Changes to a minibinder against Minor tail protein

The target was Minor tail protein, or possibly one domain of it.

Target sequence: MQRIDNVDELNTLPQFSVVQFRGLELGESRRLVWQLDGAWFAPGSDDFMYGYQFPQEAYPARVLWRPDQEA

Starting binder sequence: SNEEDWERELIIILEDLIQELEDQLDAAAAAAATRRRAAKKGAGSSATSRWTRRRRRMLRALRPILQRLRAALAA

Folding the sequences together gives this model.
């Protein structure tokens, strides 16, 4: 499972990728999972974040799914 | 067994998120069926189409993640 350590690595992910962040001080566990769709969206929500808005404490993130990853 | 705890917790989260997304899409489909029965056409909007597509795209990603986690724990 690919590990993402910072915003620069997060910015390399293709559209529709899904990641899980380690944990956000301000969020519930349901806010750990986000999909890139022009911006990062939590499931079931219209609220979004840009990659630079995730705090450093949310890293490392894990890439759960990528549309262009064959394995 | 940190890894098994992490995966079990994520499975619970994904099951709940998938159910919520399915409920949202079901509610939208029921509303559309009501409009068809009433023979009324609200102007279709691109915002409604994007809302539906985004939820379907999320489901398309979350379901295989859940399947892989369940398979990993069963092995």
């Amino acid at each position: 499972m690919q590990r993402i350590d910072n915003v620069d690595e997060l910015n390399t992910l293709p559209q529709f990728s899904v990641v899980q962040f380690r944990g956000l001080e301000l969020g519930e566990s349901r806010r750990l999972v986000w999909q890139l769709d022009g911006a990062w969206f939590a499931p079931g929500s219209d609220d979004f974040m840009y990659g630079y808005q995730f705090p450093q404490e949310a890293y490392p993130a894990r890439v759960l799914w990528r549309p262009d990853q064959e394995a | 067994s940190n890894e098994e705890d992490w995966e079990r917790e994520l499975i619970i989260i994904l099951e709940d998120l998938i159910q919520e997304l399915e409920d949202q899409l079901d509610a939208a489909a029921a509303a559309a069926a009501t409009r068809r029965r009433a023979a009324k056409k609200g102007a279709g909007s691109s915002a409604t189409s994007r809302w539906t597509r985004r939820r379907r795209r999320m489901l398309r990603a979350l379901r295989p993640i859940l399947q892989r986690l369940r398979a990993a724990l069963a092995a």

All structures and binding effects described here were predicted by computation, and none was measured.

Round 1. The starting binder, the first baseline, was changed from L to E at position 10, D to Y at 16 and L to M at 62. Predicted affinity was lower. In the first helix, E10 traded contact with target Q20 and L64 for a salt bridge to target R62, while Y16 reduced a salt bridge with target R30 to a hydrogen bond. M62 still met target P43. The new charge pair apparently did not repay the losses.

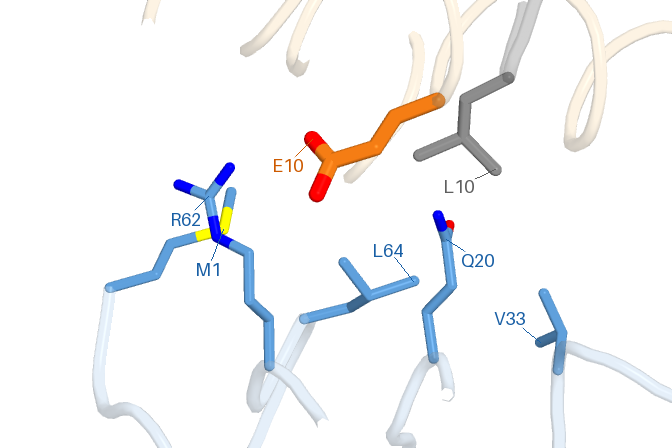
The binder's L to E change at position 10 with target M1, Q20, V33, R62 and L64, showing the old side chain in gray, the new one in orange and target residues in blue. Dashes in these pictures mark polar contacts in a single prediction; the description keeps to bonds found in a majority of the models.

Round 2. Changing L to R at position 10, L to F at 17 and R to H at 54 was predicted to weaken binding. R10 left target Q20, F17 spread across the target's V33–Q35 strand, and H54 hydrogen-bonded to target D37 but lost the salt bridge to D46. The binder shifted, perhaps to accommodate the larger ring at 17, and its Q24 and R55 lost their bonds to the target's G44–D46 loop segment.

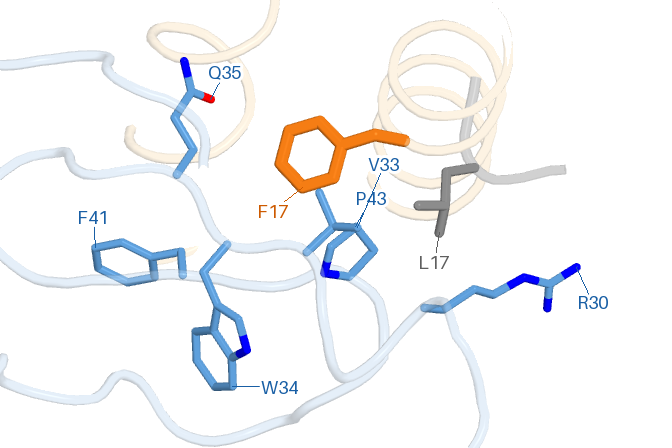
L to F at binder position 17, with target R30, V33, W34, Q35, F41 and P43.

Round 3. With W to Y at position 6, R to L at 56 and M to F at 58, predicted binding was improved. In the second helix, M58 had touched target Q35 and P43; F58 also reached V18, V33, W34 and A42, and its backbone hydrogen-bonded to Q35. A broad, nonpolar ring plausibly filled this patch better. Y6 gained a hydrogen bond to target Q20, while position 56 stayed off the interface. No change could be credited alone, and all three entered the baseline.

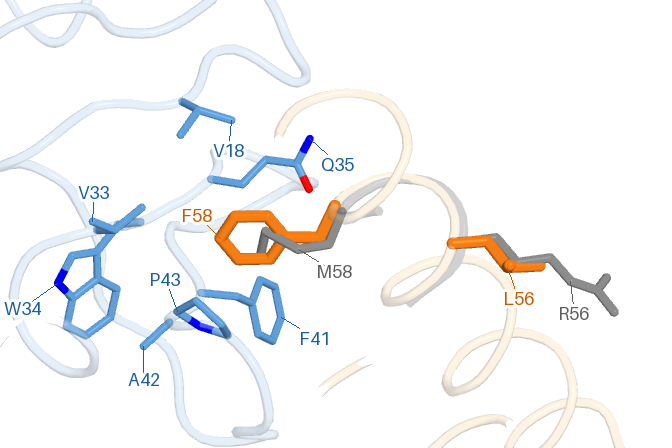
M to F at binder position 58 and R to L at 56, with target V18, V33, W34, Q35, F41, A42 and P43.

Round 4. The modelled interaction got much weaker with R to G at position 55 and L to V at 62. G55 lost the salt bridge to target D46, and although V62 settled against target V18, binder L17 and E20 came away from target R30. Glycine is poor at sustaining a helix, so it may have loosened the binder too.

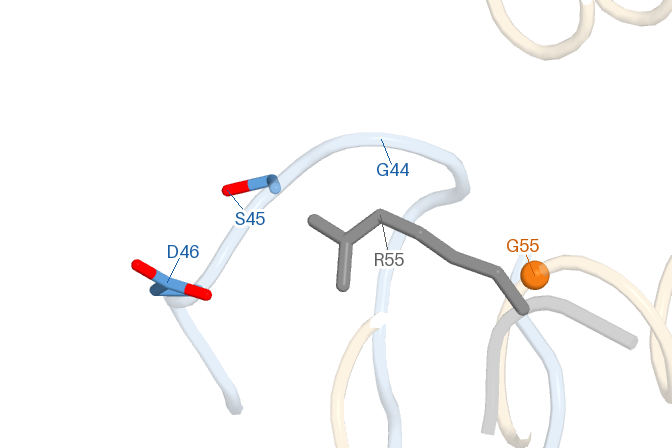
R to G at binder position 55, beside target G44, S45 and D46.

Round 5. I to P at position 12, R to N at 55 and F to M at 58 together reduced predicted binding. M58 lacked the ring's contacts with target V18, V33 and W34. N55 exchanged the salt bridge to target D46 for a hydrogen bond to the target's G44 backbone. P12 made no steady contact, but a proline could have distorted the first helix.

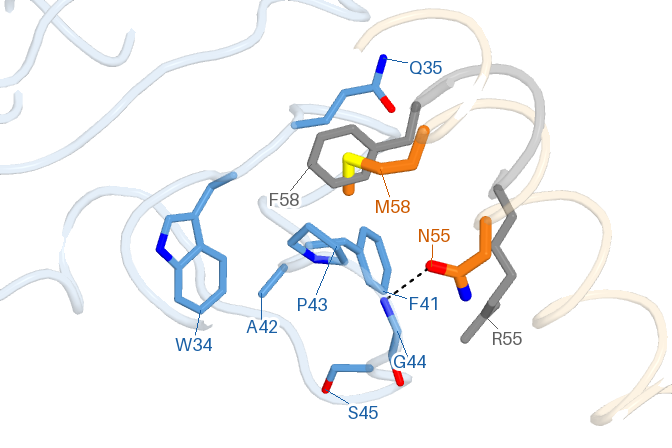
F to M at binder position 58 and R to N at 55, with target W34, Q35 and F41 through S45.

Round 6. Predicted affinity was far lower after changing L to V at position 17, F to Y at 58 and P to D at 64. The shorter V17 kept target P43 but lost R30 and V33. Y58 hydrogen-bonded to the target backbone at V33 and Q35 yet lost V18 and A42, suggesting that its hydroxyl displaced the ring. D64 bonded to target W65 but sat near the like charge of target E70.

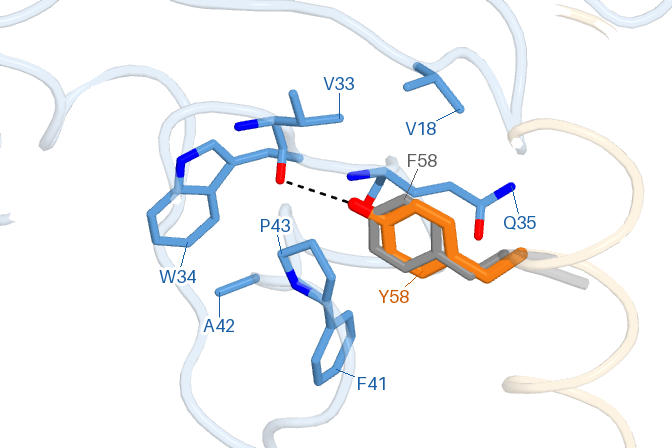
F to Y at binder position 58, among target V18, V33, W34, Q35, F41, A42 and P43.

Round 7. The changes I to T at position 13 and R to M at 54 were predicted to weaken binding. T13 kept target S29 and added R30. M54 still lay against target D37 and F41, but could not reproduce arginine's salt bridge to D46 or hydrogen bond to the S45 backbone. Binder Q24 and F58 also lost target G44 and V18, respectively, so the cost may have been spread out.

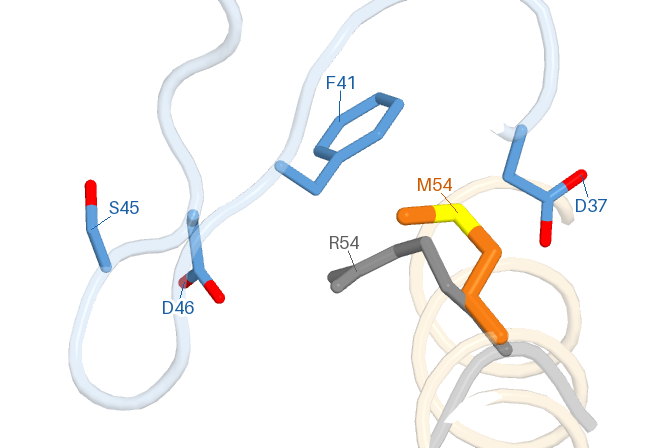
R to M at binder position 54, with target D37, F41, S45 and D46.

Round 8. Combining I to L at position 13, R to F at 54 and I to L at 65 sharply reduced predicted binding. In the baseline, I13 had met target S29, R54 had paired with target D46, and I65 had rested on target V18, L64 and W65. The variant could not be placed reliably, so no new contacts were available to explain the drop.

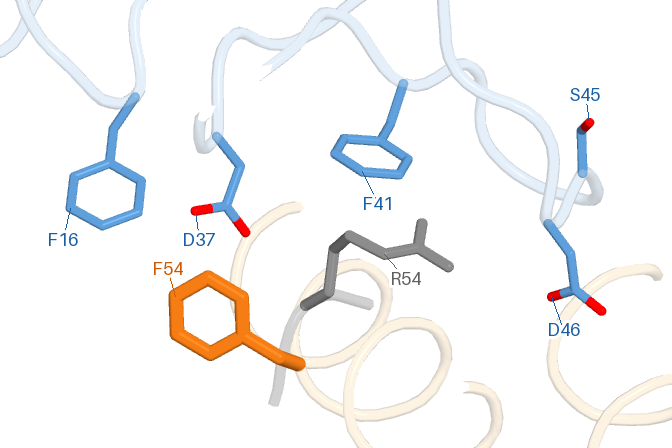
R to F at binder position 54, with target F16, D37, F41, S45 and D46.

Round 9. After E to N at position 9, L to I at 17 and R to P at 54, predicted binding was about unchanged, and the baseline stayed. N9 made no steady contact, and I17 preserved leucine's contacts with target R30, V33 and P43. P54 lost arginine's polar bonds, but both it and binder W51 lay against target F41 and F48. This nonpolar contact may have compensated, despite proline's usual cost in a helix.

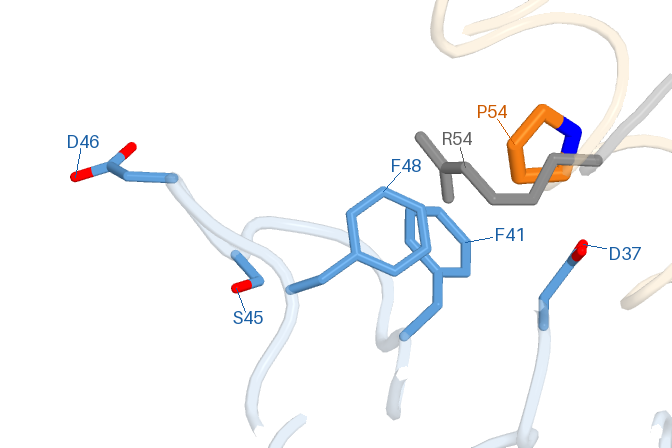
R to P at binder position 54, with target D37, F41, S45, D46 and F48.

Round 10. L to A at position 21, R to H at 55 and A to G at 61 made the modelled interaction much weaker. The old residues had met target P43, D46 and W65, respectively. No dependable binding arrangement emerged, so lost nonpolar surface, the missing positive charge and a more flexible helix were only possible explanations.

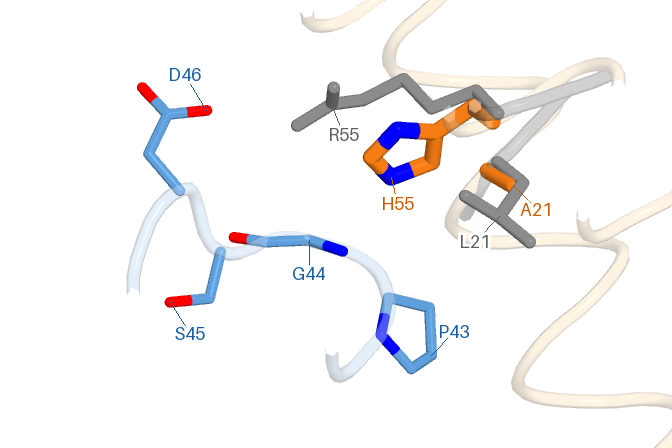
R to H at binder position 55 and L to A at 21, near target P43, G44, S45 and D46.

Round 11. Changing L to E at position 21, R to I at 57 and P to K at 64 lowered predicted affinity. E21 swapped contact with target P43 for a hydrogen bond to the G44 backbone. I57 kept target F16 but lost the salt bridge to D37 and a backbone bond to Q35. K64 made fuller contact with target W65, apparently too little to compensate.

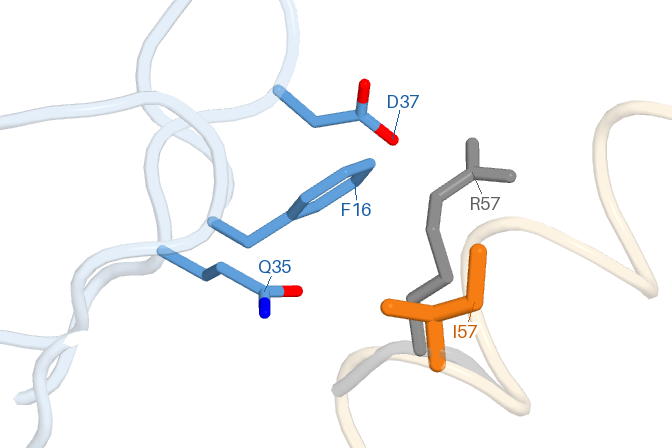
R to I at binder position 57, with target F16, Q35 and D37.

Round 12. L to M at position 10 with R to Q at 55 was predicted to strengthen binding. The flexible M10 rested against target Q20, which leucine had only grazed in the baseline. Q55 gave up the salt bridge to target D46 to lie against G44 and hydrogen-bond to its backbone. Binder W51 did likewise at G44, while binder Q24 lost its hold there and D16 lost target R30. Similar bonds had formed with N55 in round 5, so they alone did not guarantee a gain. Both changes joined the baseline.

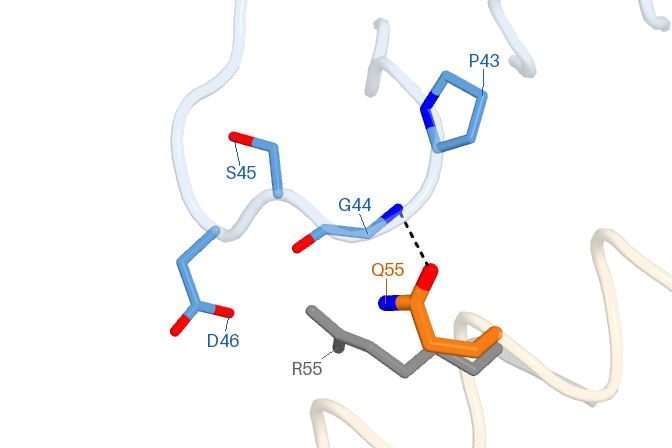
R to Q at binder position 55, beside target P43, G44, S45 and D46.

Round 13. Predicted binding was greatly reduced by Q to R at position 24, R to L at 54 and L to S at 69. Q24 and L69 had only brushed target G44 and M1, whereas R54 had touched target D37 and F41 and paired with D46. Position 54 was therefore a plausible source of the loss, but the variant's placement was too uncertain to tell.

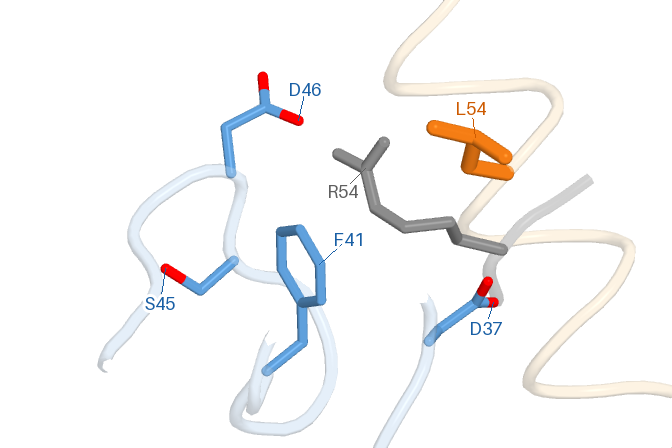
R to L at binder position 54, with the variant laid onto the earlier design's pose near target D37, F41, S45 and D46.

Round 14. With I to Y at position 13, L to E at 17 and W to Y at 51, the modelled interaction got weaker. Y13, whose predecessor had only skimmed target L24, reached target S29, R30, L32 and V33 and formed backbone hydrogen bonds. Y51 kept target G44 and added S45 and D46. E17, however, lost target V33 and put a charge against nonpolar P43, which may have outweighed those gains.

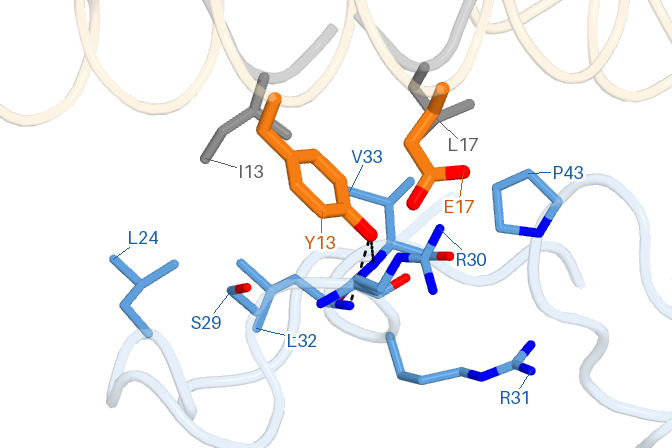
I to Y at binder position 13 and L to E at 17, with target L24, S29 through V33, and P43.

Round 15. W to Y at position 51 and L to F at 69 left predicted binding essentially unchanged. Y51 again held the target's G44 backbone, F69 extended a faint contact with target M1 to take in L64, and binder E3 lost its salt bridge to target R62. The baseline was retained, but the result suggested that Y51 had not been the main liability in round 14.

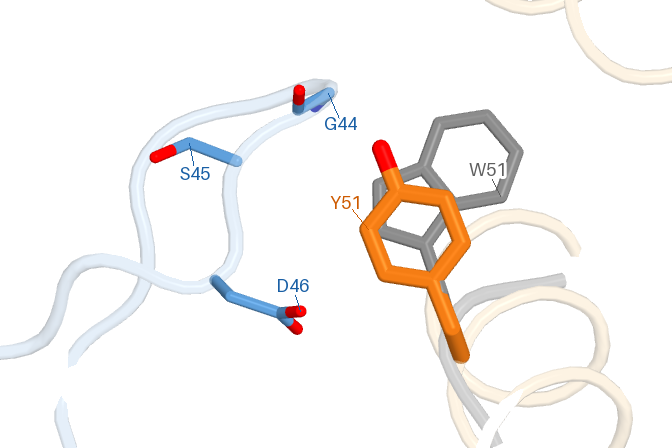
W to Y at binder position 51, beside target G44, S45 and D46.

Round 16. The changes E to D at position 9, L to D at 21 and L to E at 62 gave much lower predicted affinity. D9 lost target L24, D21 scarcely reached the target P43 that leucine had covered, and E62 drifted from target V18 and V33 toward P43. Binder W51 and Q55 lost contacts with target G44. Acidic groups probably suited this nonpolar surface poorly.

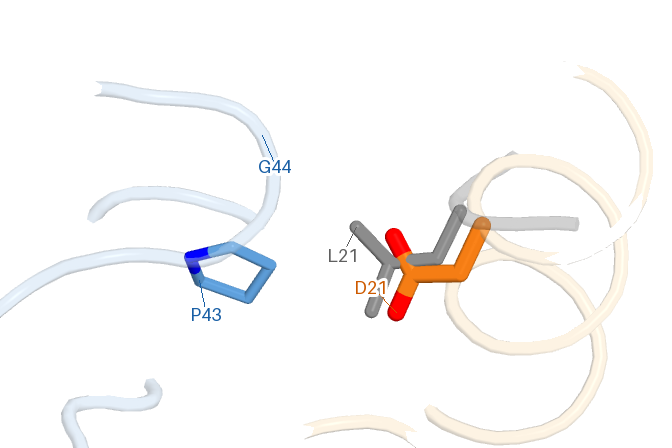
L to D at binder position 21, next to target P43 and G44.

Round 17. M to R at position 10, R to N at 54 and A to L at 61 were predicted to weaken binding greatly. R10 touched more of the target but came near its R62, a likely repulsion, and binder E3 and Y6 lost their bonds to target R62 and Q20. N54 kept none of arginine's contacts. L61 added target V18 and Q35 to W65, though its bulk may have crowded the interface.

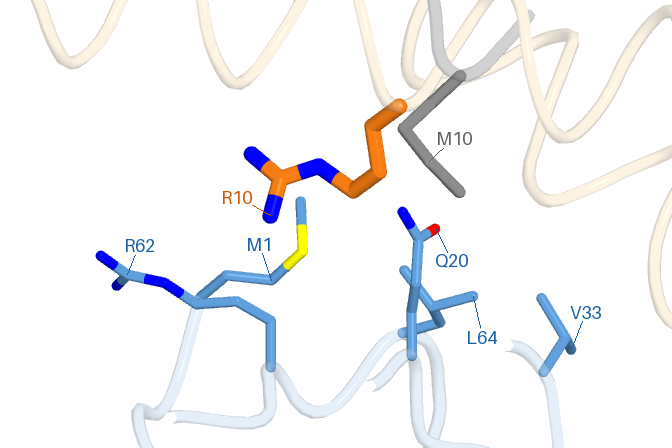
M to R at binder position 10, with target M1, Q20, V33, R62 and L64.

Round 18. Predicted binding was reduced with E to Q at position 3, L to A at 62 and I to V at 65. The neutral Q3 lost the salt bridge to target R62, A62 lost light contact with target V18 and V33, and V65 kept target L64 and W65 but no longer reached V18. Binder F58 also lost target W34, suggesting that the smaller neighbours left a looser fit.

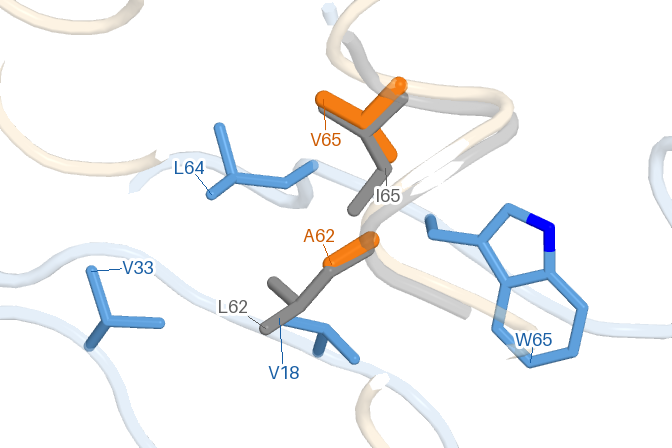
I to V at binder position 65 and L to A at 62, with target V18, V33, L64 and W65.

Round 19. Changing Y to L at position 6, F to S at 58 and R to Y at 68 made the modelled interaction far weaker. L6 lost the hydrogen bond to target Q20, and Y68 lost the one to the target's L64 backbone. S58 bonded to target Q35 and touched P43 but vacated the rest of the ring's patch, probably the largest loss.

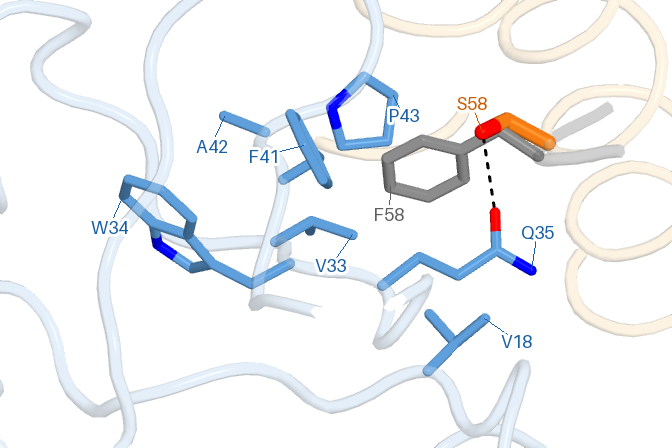
F to S at binder position 58, among target V18, V33, W34, Q35, F41, A42 and P43.

The best design was the baseline from round 12, carrying Y6, M10, Q55, L56 and F58. Its predicted affinity was far higher than the starting binder's, and its interface was modelled with confidence.

Final binder sequence: SNEEDYEREMIIILEDLIQELEDQLDAAAAAAATRRRAAKKGAGSSATSRWTRRQLRFLRALRPILQRLRAALAA

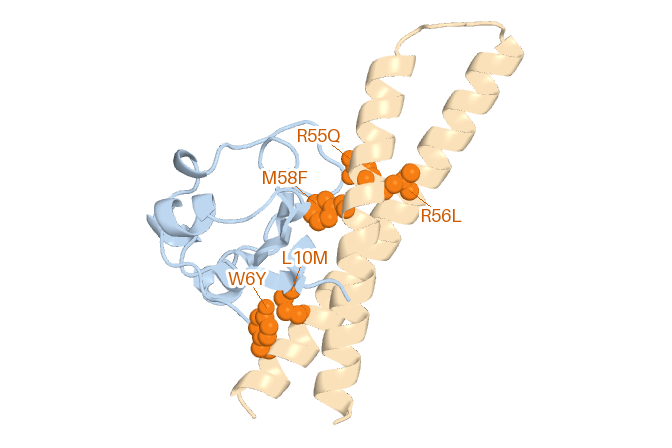
The whole final complex, with the target in pale blue, the binder in pale orange and side chains that differ from the start as orange spheres.

Since changes always came in groups, preferences at single positions remained inferences. The predictions favored phenylalanine at binder position 58, covering target V18, V33, W34, Q35, A42 and P43; designs with methionine, tyrosine or serine there fared worse. Around it they favored leucine or isoleucine at 17, leucine at 21 and 62, a small alanine at 61, and isoleucine at 65 against target V18, L64 and W65.

At the edges, the predictions favored Q55 and tryptophan or tyrosine at 51 for the target's G44 backbone, R57 for target D37, and R68 for the target's L64 backbone. R54 suited target D46, although a proline variant with new nonpolar contacts held level. On the first helix, Y6 and an uncharged M10 suited target Q20, and E3 paired with target R62.

The predictions disfavored charges at binder position 10, acidic residues facing target P43, shorter side chains around F58 and glycine in the second helix. Extra hydrogen bonds seldom appeared to repay lost nonpolar contact.